Mutating a minibinder against a VRR-NUC domain protein

The starting design is a helical minibinder of 80 residues that rests its third and fourth helices against a VRR-NUC domain-containing protein from Weeksellaceae. All structures and outcomes here come from computational prediction rather than measurement, and real binding may differ.

Target sequence: MARLNHAESRLQIACVDWFNYQYRVLSPVFFAVPNGGRRDKTEAKIMKAEGTKAGVSDLLLLTPNEDFNFLAIEMKTTDGRQNPNQKIWQKDVEKLGAKYVICRTVPEFMTEINNYLKSTKFGVKF

Starting binder: MSEFLRRVARLARGHPEEPELRELAERLDAALERGDVSLEVAVDAMRALVAHSDEFSPEEFRAILQELVRVFAEYARRRR

Predicted starting complex, target first:
Amino acid sequence: MARLNHAESRLQIACVDWFNYQYRVLSPVFFAVPNGGRRDKTEAKIMKAEGTKAGVSDLLLLTPNEDFNFLAIEMKTTDGRQNPNQKIWQKDVEKLGAKYVICRTVPEFMTEINNYLKSTKFGVKF
Amino acid sequence: MSEFLRRVARLARGHPEEPELRELAERLDAALERGDVSLEVAVDAMRALVAHSDEFSPEEFRAILQELVRVFAEYARRRR
Repeated sequence: MARLNHAESRLQIACVDWFNYQYRVLSPVFFAVPNGGRRDKTEAKIMKAEGTKAGVSDLLLLTPNEDFNFLAIEMKTTDGRQNPNQKIWQKDVEKLGAKYVICRTVPEFMTEINNYLKSTKFGVKF
Repeated sequence: MSEFLRRVARLARGHPEEPELRELAERLDAALERGDVSLEVAVDAMRALVAHSDEFSPEEFRAILQELVRVFAEYARRRR
């Protein structure tokens, strides 16, 4: 019964639902990384679950805009912080020309997506 | 993109006891044979691999996702 996962999972689900409603034609390039845990392992799998994701962003939008090659999004609760692996991932994707953002609320996510897609060179409808 | 899909297929074949991973490898081989190397195929392959992420080390999983984003960055650059 991990209380940390409930608030963050609900936040991510709401954001994904909104994206797929608002920008349906982009759903094929909107990549959500499941946070599923291991099911039937007997060891201390909770500690390994943190390492299993290796700091990768919760969400990826694989379409370029005017300034960036793609958008990587980390969902965090209000007081959540990046761990060291997430900081390494951020640095790696920024070297590849990505925008990396942390979103803590649904409105923040909506704003980041809307702003990112306003700057597209021709990767979005219009 | 072809090399990324071949790498995912090789990883999936490393777990022959998992029917879903075996089926993934077969699907990717078929897609490669017909030249279907779209981003959608790559994302679907990655989603299937993520569903079985506990079969892979964290380092393997990170390497695969880094390869996906690197291949996409190259793809996006060419579309300028």

On binder helix 3, V43, M46 and R47 gather around target F31, while L39 meets target V29 and V50 meets target P34. Helix 4 follows a largely hydrophobic stretch of the target that includes V56, W89, L96, F70 and L62, with binder R62 and Q66 making polar contacts to target D92. Each step mutates the parent, the best design so far.

Q: What does S53R+E55Q+F72N do?

A: Predicted binding is greatly reduced, and the parent stays. Binder F72, on helix 4, lies against target L62, T63 and F70, whereas on helix 3, S53 only grazes target R38 and E55 has no lasting contact. The variant cannot be placed reliably. Swapping an aromatic ring for a small polar amide is the likeliest cause, though the three mutations are not separated.

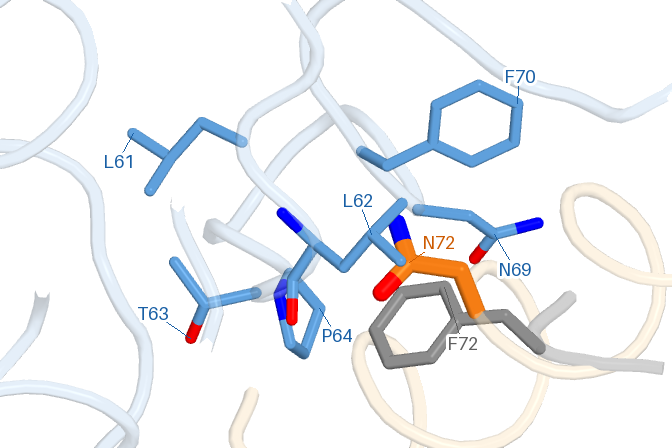
F72N laid onto the parent's pose near target L62, T63 and F70, with the old side chain gray, the new one orange and target residues blue. These views use one predicted model apiece and draw its polar contacts as dashes; the text goes by what most predictions agree on, which may be fewer bonds.

Q: How does D54Q, on helix 3, fare?

A: Predicted binding is essentially unchanged, so it is not kept. The aspartate skims target R38, R39 and K41, and the glutamine skims target G37, R38 and R39. Binder F61 gains contact with target P34. Despite the basic neighbors, a negative charge so loosely engaged seems to contribute little.

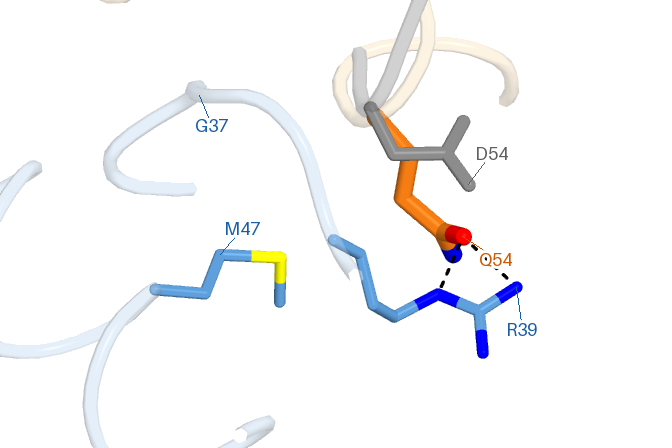
D54Q near target G37, R39 and M47, with the parent laid onto the new pose.

Q: What follows from V69E+F72L, both on helix 4?

A: Computed binding goes down, and the pair is dropped. In the parent, binder V69 sits among target F70, W89 and L96, next to the patch covered by binder F72. No dependable pose emerges for the variant. Burying a carboxylate is probably costly, and leucine may not fill the ring's space, so either could be responsible.

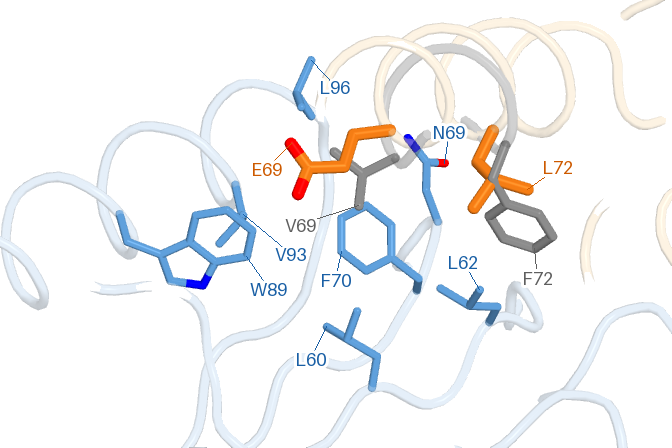
V69E+F72L with target L62, F70, W89 and L96.

Q: And F72L+R80N?

A: The predicted effect is strongly negative, leaving the parent in place. Binder R80, at the chain's end, only brushes target N69 in the parent, and the variant again lacks a trustworthy pose. All three variants that remove binder F72 fare badly, suggesting that its ring matters, although it is never changed alone.

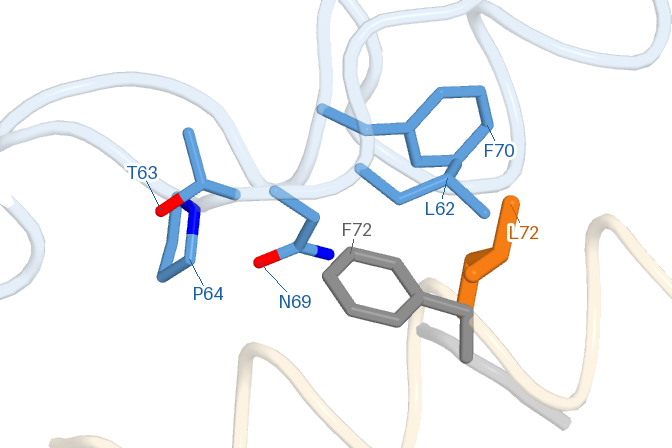
F72L laid onto the parent's pose, beside target L62, T63 and F70.

Q: What happens with R62Y+V69L on helix 4?

A: Predicted affinity increases greatly, and this becomes the parent. Binder R62 had a salt bridge to target D92, a hydrogen bond to the backbone of target A54, and packing against target A54 and W89. In a shifted pose, the tyrosine hydrogen-bonds to the backbone of target P34 and lies against target E50, G51, A54 and V56. Binder L69 keeps target F70 and W89 and trades L96 for L60, while binder Q66 loses its hydrogen bond to target D92. Better hydrophobic filling may outweigh the lost polar contacts, but neither mutation can be credited alone.

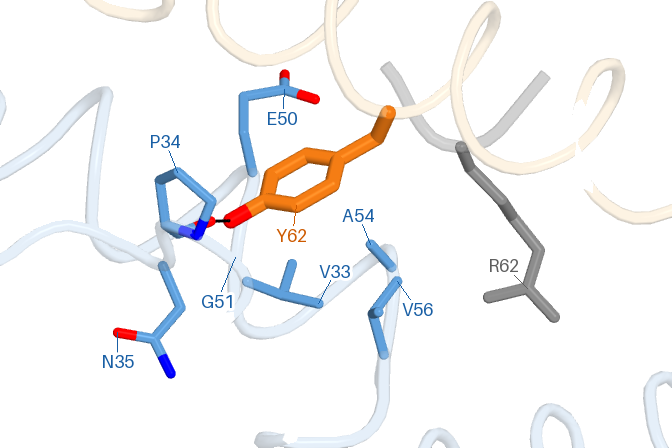
R62Y among target P34, E50, G51, A54 and V56.

Q: What does L39H, on helix 3, change?

A: Computed binding goes up, and the mutation is carried forward. By now the leucine has no persistent target contact, and the histidine has none either. Elsewhere, binder S53 and E55 gain backbone-mediated hydrogen bonds with target G37 and R38, but some packing is lost and binder R7 approaches the like-charged target R38. The contacts do not clearly explain the gain.

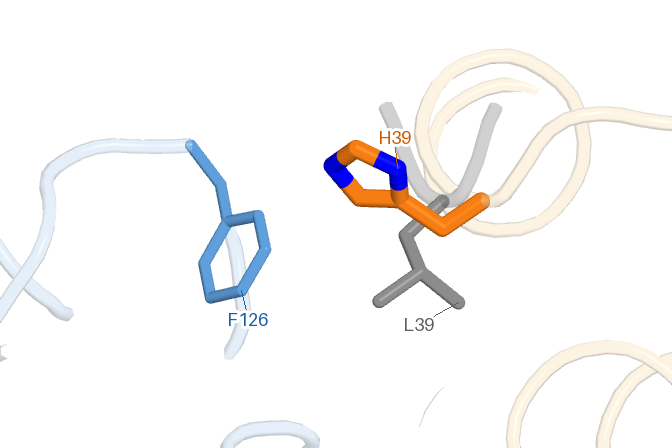
L39H shown with target F126.

Q: What comes of F61Y on helix 4?

A: The predicted effect is about neutral, so F61 stays. The phenylalanine touches target V33, P34 and G36. Tyrosine retains G36 and hydrogen-bonds to the P34 backbone, apparently an even trade of packing for a polar contact.

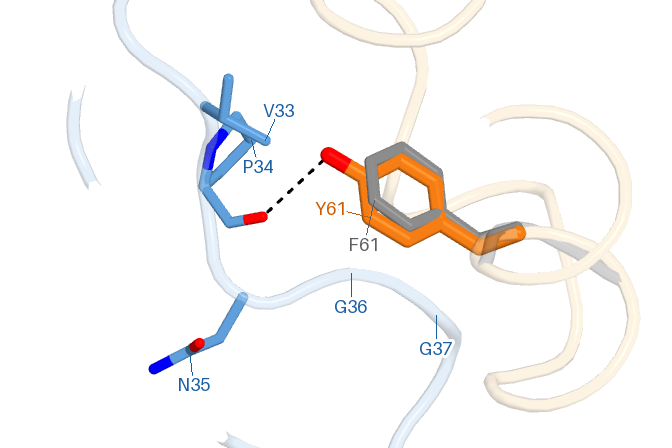
F61Y beside target V33, P34 and G36.

Q: How does V50I+P58S+Q66L fare?

A: The modelled interface improves, giving a new parent. On helix 3, the larger I50 reaches target F31 and V33 as well as P34. On helix 4, L66 rests against target D92 and L96, where glutamine only grazed target W89. Binder P58 had touched target G37, while serine just brushes target K53. Binder V43 and R47 also pick up target F31 as M46 leaves it, and binder Y62 reaches target W89. Added nonpolar packing plausibly helps, though each mutation's share is unknown.

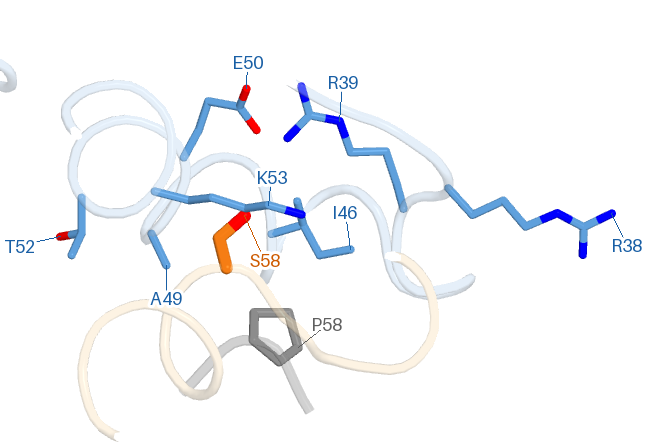
P58S near target R38, T52 and K53.

Q: What is the effect of S58A+Y62F+R80A?

A: Predicted affinity decreases, and the set is discarded. In this parent, binder Y62 hydrogen-bonds to target D92 and lies against target V56 and W89. Phenylalanine lacks the hydroxyl and meets target G51 and V56 instead. Binder R80 now runs along the target loop at N65, D67 and F68, with hydrogen bonds to the D67 backbone and to N69, and alanine loses all of this. Position 58 gives up only a faint contact. The pose moves, and binder L66 loses its packing. The missing hydrogen bonds at either 62 or 80 could account for the decline.

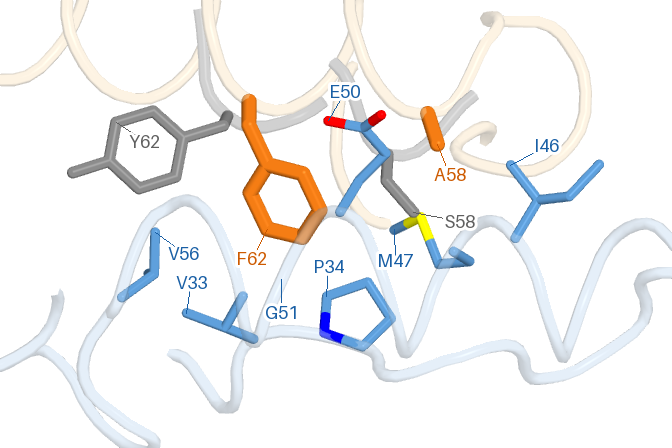
S58A+Y62F with target P34, E50, G51 and V56.

Q: What about V43I+A76I, on helices 3 and 4?

A: Computed binding holds about level, and neither is retained. Binder position 43 still touches target F31, and position 76 still touches target P64 and N69, while binder R80 rearranges its hydrogen bonds along the target loop. The extra bulk seems to fit without finding new partners.

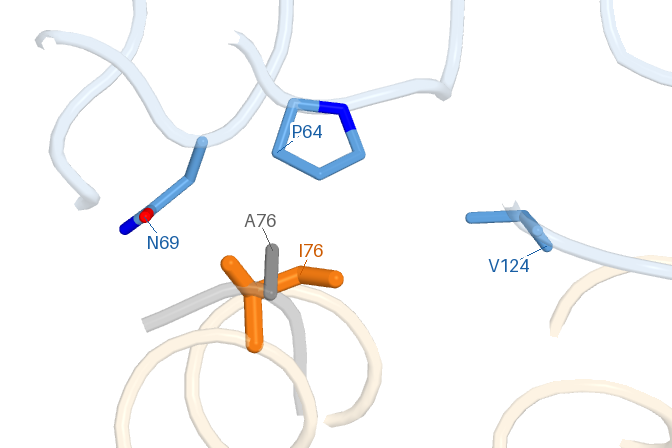
A76I beside target P64, N69 and V124.

Q: What does S53E do on helix 3?

A: Predicted affinity stays much the same, and the parent stands. Serine lightly touches target P34 and G36, while glutamate settles against P34. Its charge finds no partner, which may be why the closer contact brings no benefit.

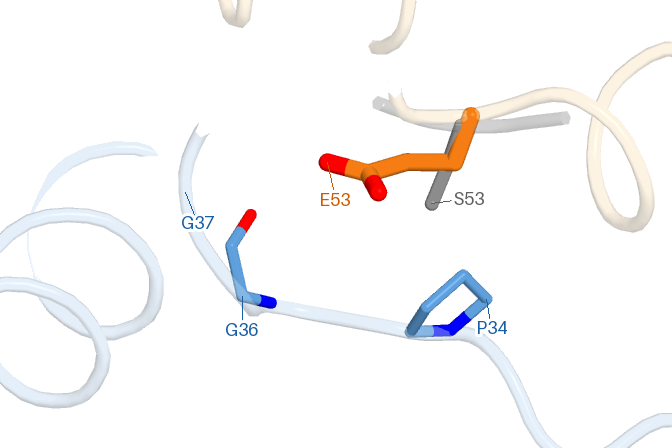
S53E near target P34, G36 and G37.

Q: How does A73K+R77N, on helix 4, turn out?

A: The modelled interface deteriorates, so both are dropped. Binder A73 fits against target N69 and L96, but lysine keeps only L96. The backbone hydrogen bond between binder R77 and target N69 fades to a glancing contact, and helix 3 loses some packing around target F31 and V33. A long, charged side chain may suit alanine's small space poorly, but R77N could also contribute.

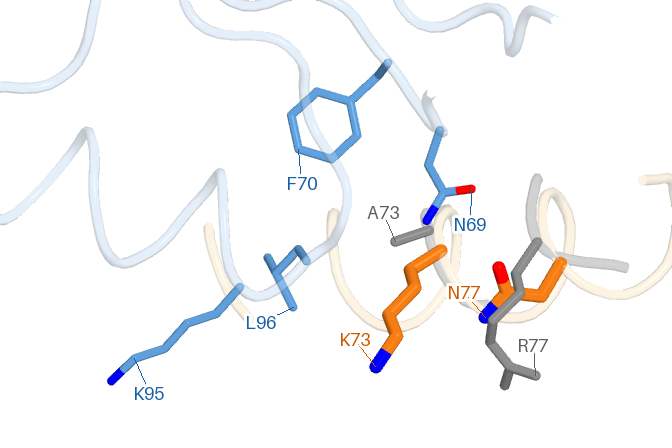
A73K+R77N with target N69, F70, K95 and L96.

Q: What happens with D54A?

A: Predicted binding is effectively unchanged, and D54 remains. Aspartate grazes target R38, and alanine is just as loosely placed near target G37, R38 and R39. As with D54Q, the charge appears dispensable.

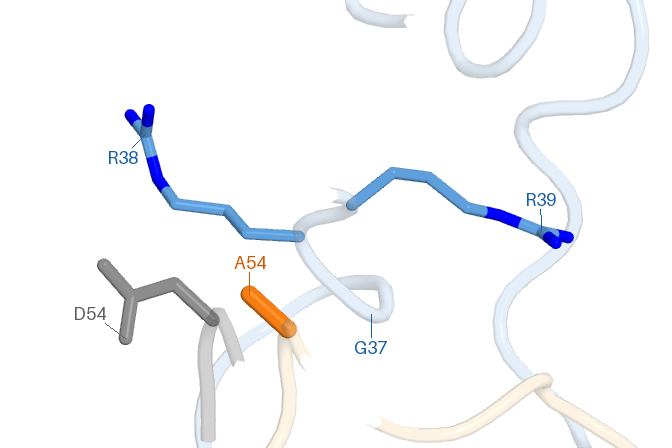
D54A beside target G37, R38 and R39.

Q: And D54P+S58P?

A: Computed binding goes down sharply, and the parent is kept. Binder position 54 loses its faint touch on target R38, and binder R77 loses its hydrogen bond with target N69. Yet P58 lies against target A49, T52 and K53, more contact than serine made, so the contacts explain little. Earlier parents carried P58, and position 54 accepts glutamine and alanine. Proline's backbone constraint near the end of helix 3 is therefore a plausible, unproven cause.

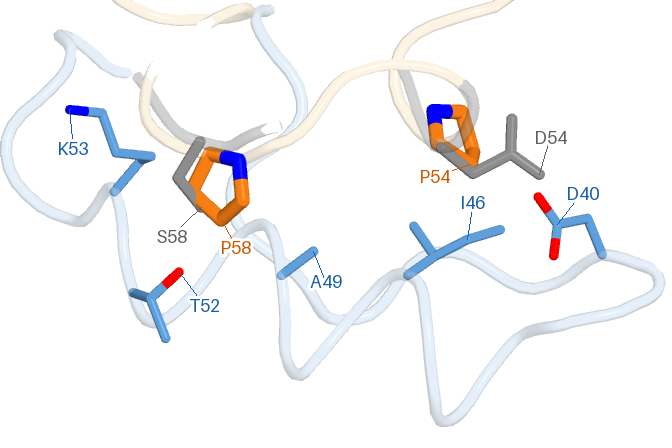
D54P+S58P near target A49, T52 and K53, with the parent laid onto the new pose.

Q: What does S58D do?

A: The predicted effect is roughly neutral, and it is not adopted. Where serine only brushes target K53, aspartate presses against target T52 and K53 and hydrogen-bonds to the K53 backbone. The cost of stripping water from a carboxylate may offset these contacts.

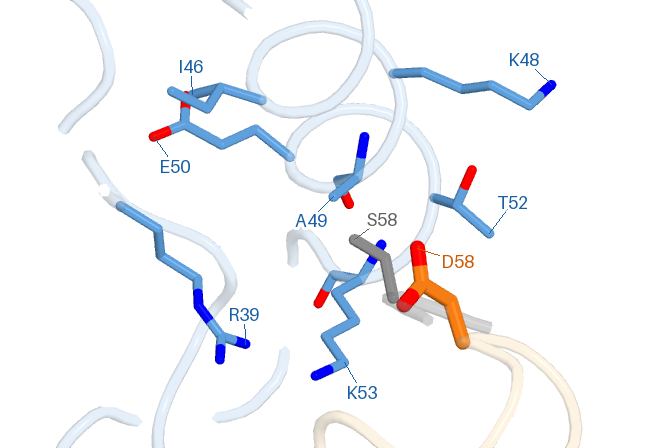
S58D with target A49, T52 and K53.

Q: What comes of R77F?

A: The modelled interface is about as good as before, and R77 stays. Both residues make a backbone hydrogen bond with target N69. Its survival suggests that arginine's charge is not needed here.

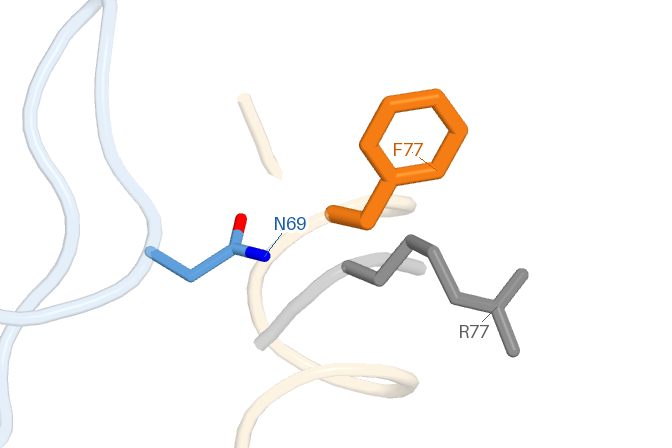
R77F beside target N69.

Q: How does S58N fare?

A: Predicted affinity hardly moves, and the parent stays. A light touch on target K53 gives way to one on target T52. Together with S58D, this suggests that small polar residues are interchangeable at this end of helix 4.

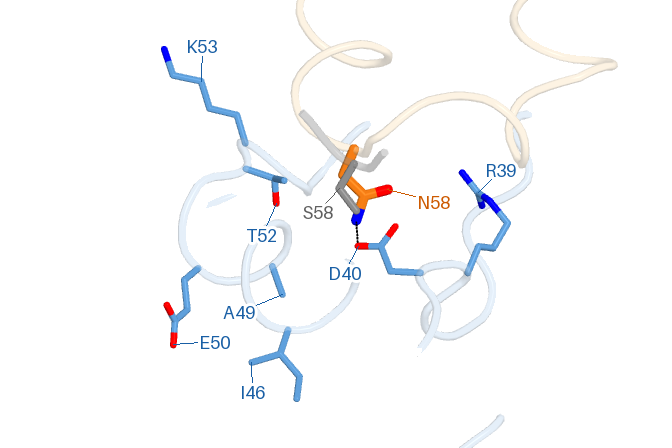
S58N near target E50, T52 and K53.

The best design overall carries L39H+V50I+P58S+R62Y+Q66L+V69L. Its predicted binding is greatly improved over the start, and its interface is modelled with confidence.

Final binder: MSEFLRRVARLARGHPEEPELRELAERLDAALERGDVSHEVAVDAMRALIAHSDEFSSEEFYAILLELLRVFAEYARRRR

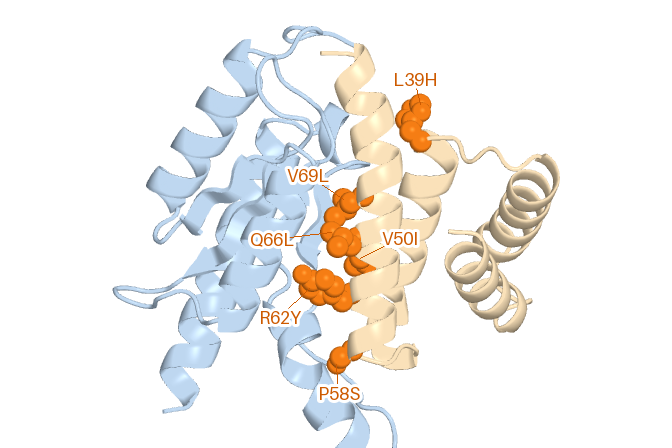
The whole final complex, with the target pale blue, the binder pale orange and side chains that differ from the start as orange spheres.

The predictions favor a hydrophobic face on binder helix 4: an aromatic F72 against target L62 and F70, L69 against target F70 and W89, L65 against target W89, and L66 against target L96. Binder Y62 combines packing on target V56 and W89 with a hydrogen bond to target D92. On helix 3, V43, R47 and I50 cover target F31, with I50 extending to target V33 and P34. A small residue at binder position 73 and an arginine at 80, reaching the target loop around D67, also appear useful. Most of these preferences are inferred from combined mutations, while H39 is favored on its own for no evident structural reason.

The predictions argue against variants that remove the binder's F72 ring, put charge at 69 or 73, strip the hydrogen-bonding groups from 62 and 80 together, or place prolines at both 54 and 58. Binder positions 53, 54, 58, 61 and 77 tolerate the single mutations tried, but extra contacts there bring no clear gain in predicted binding.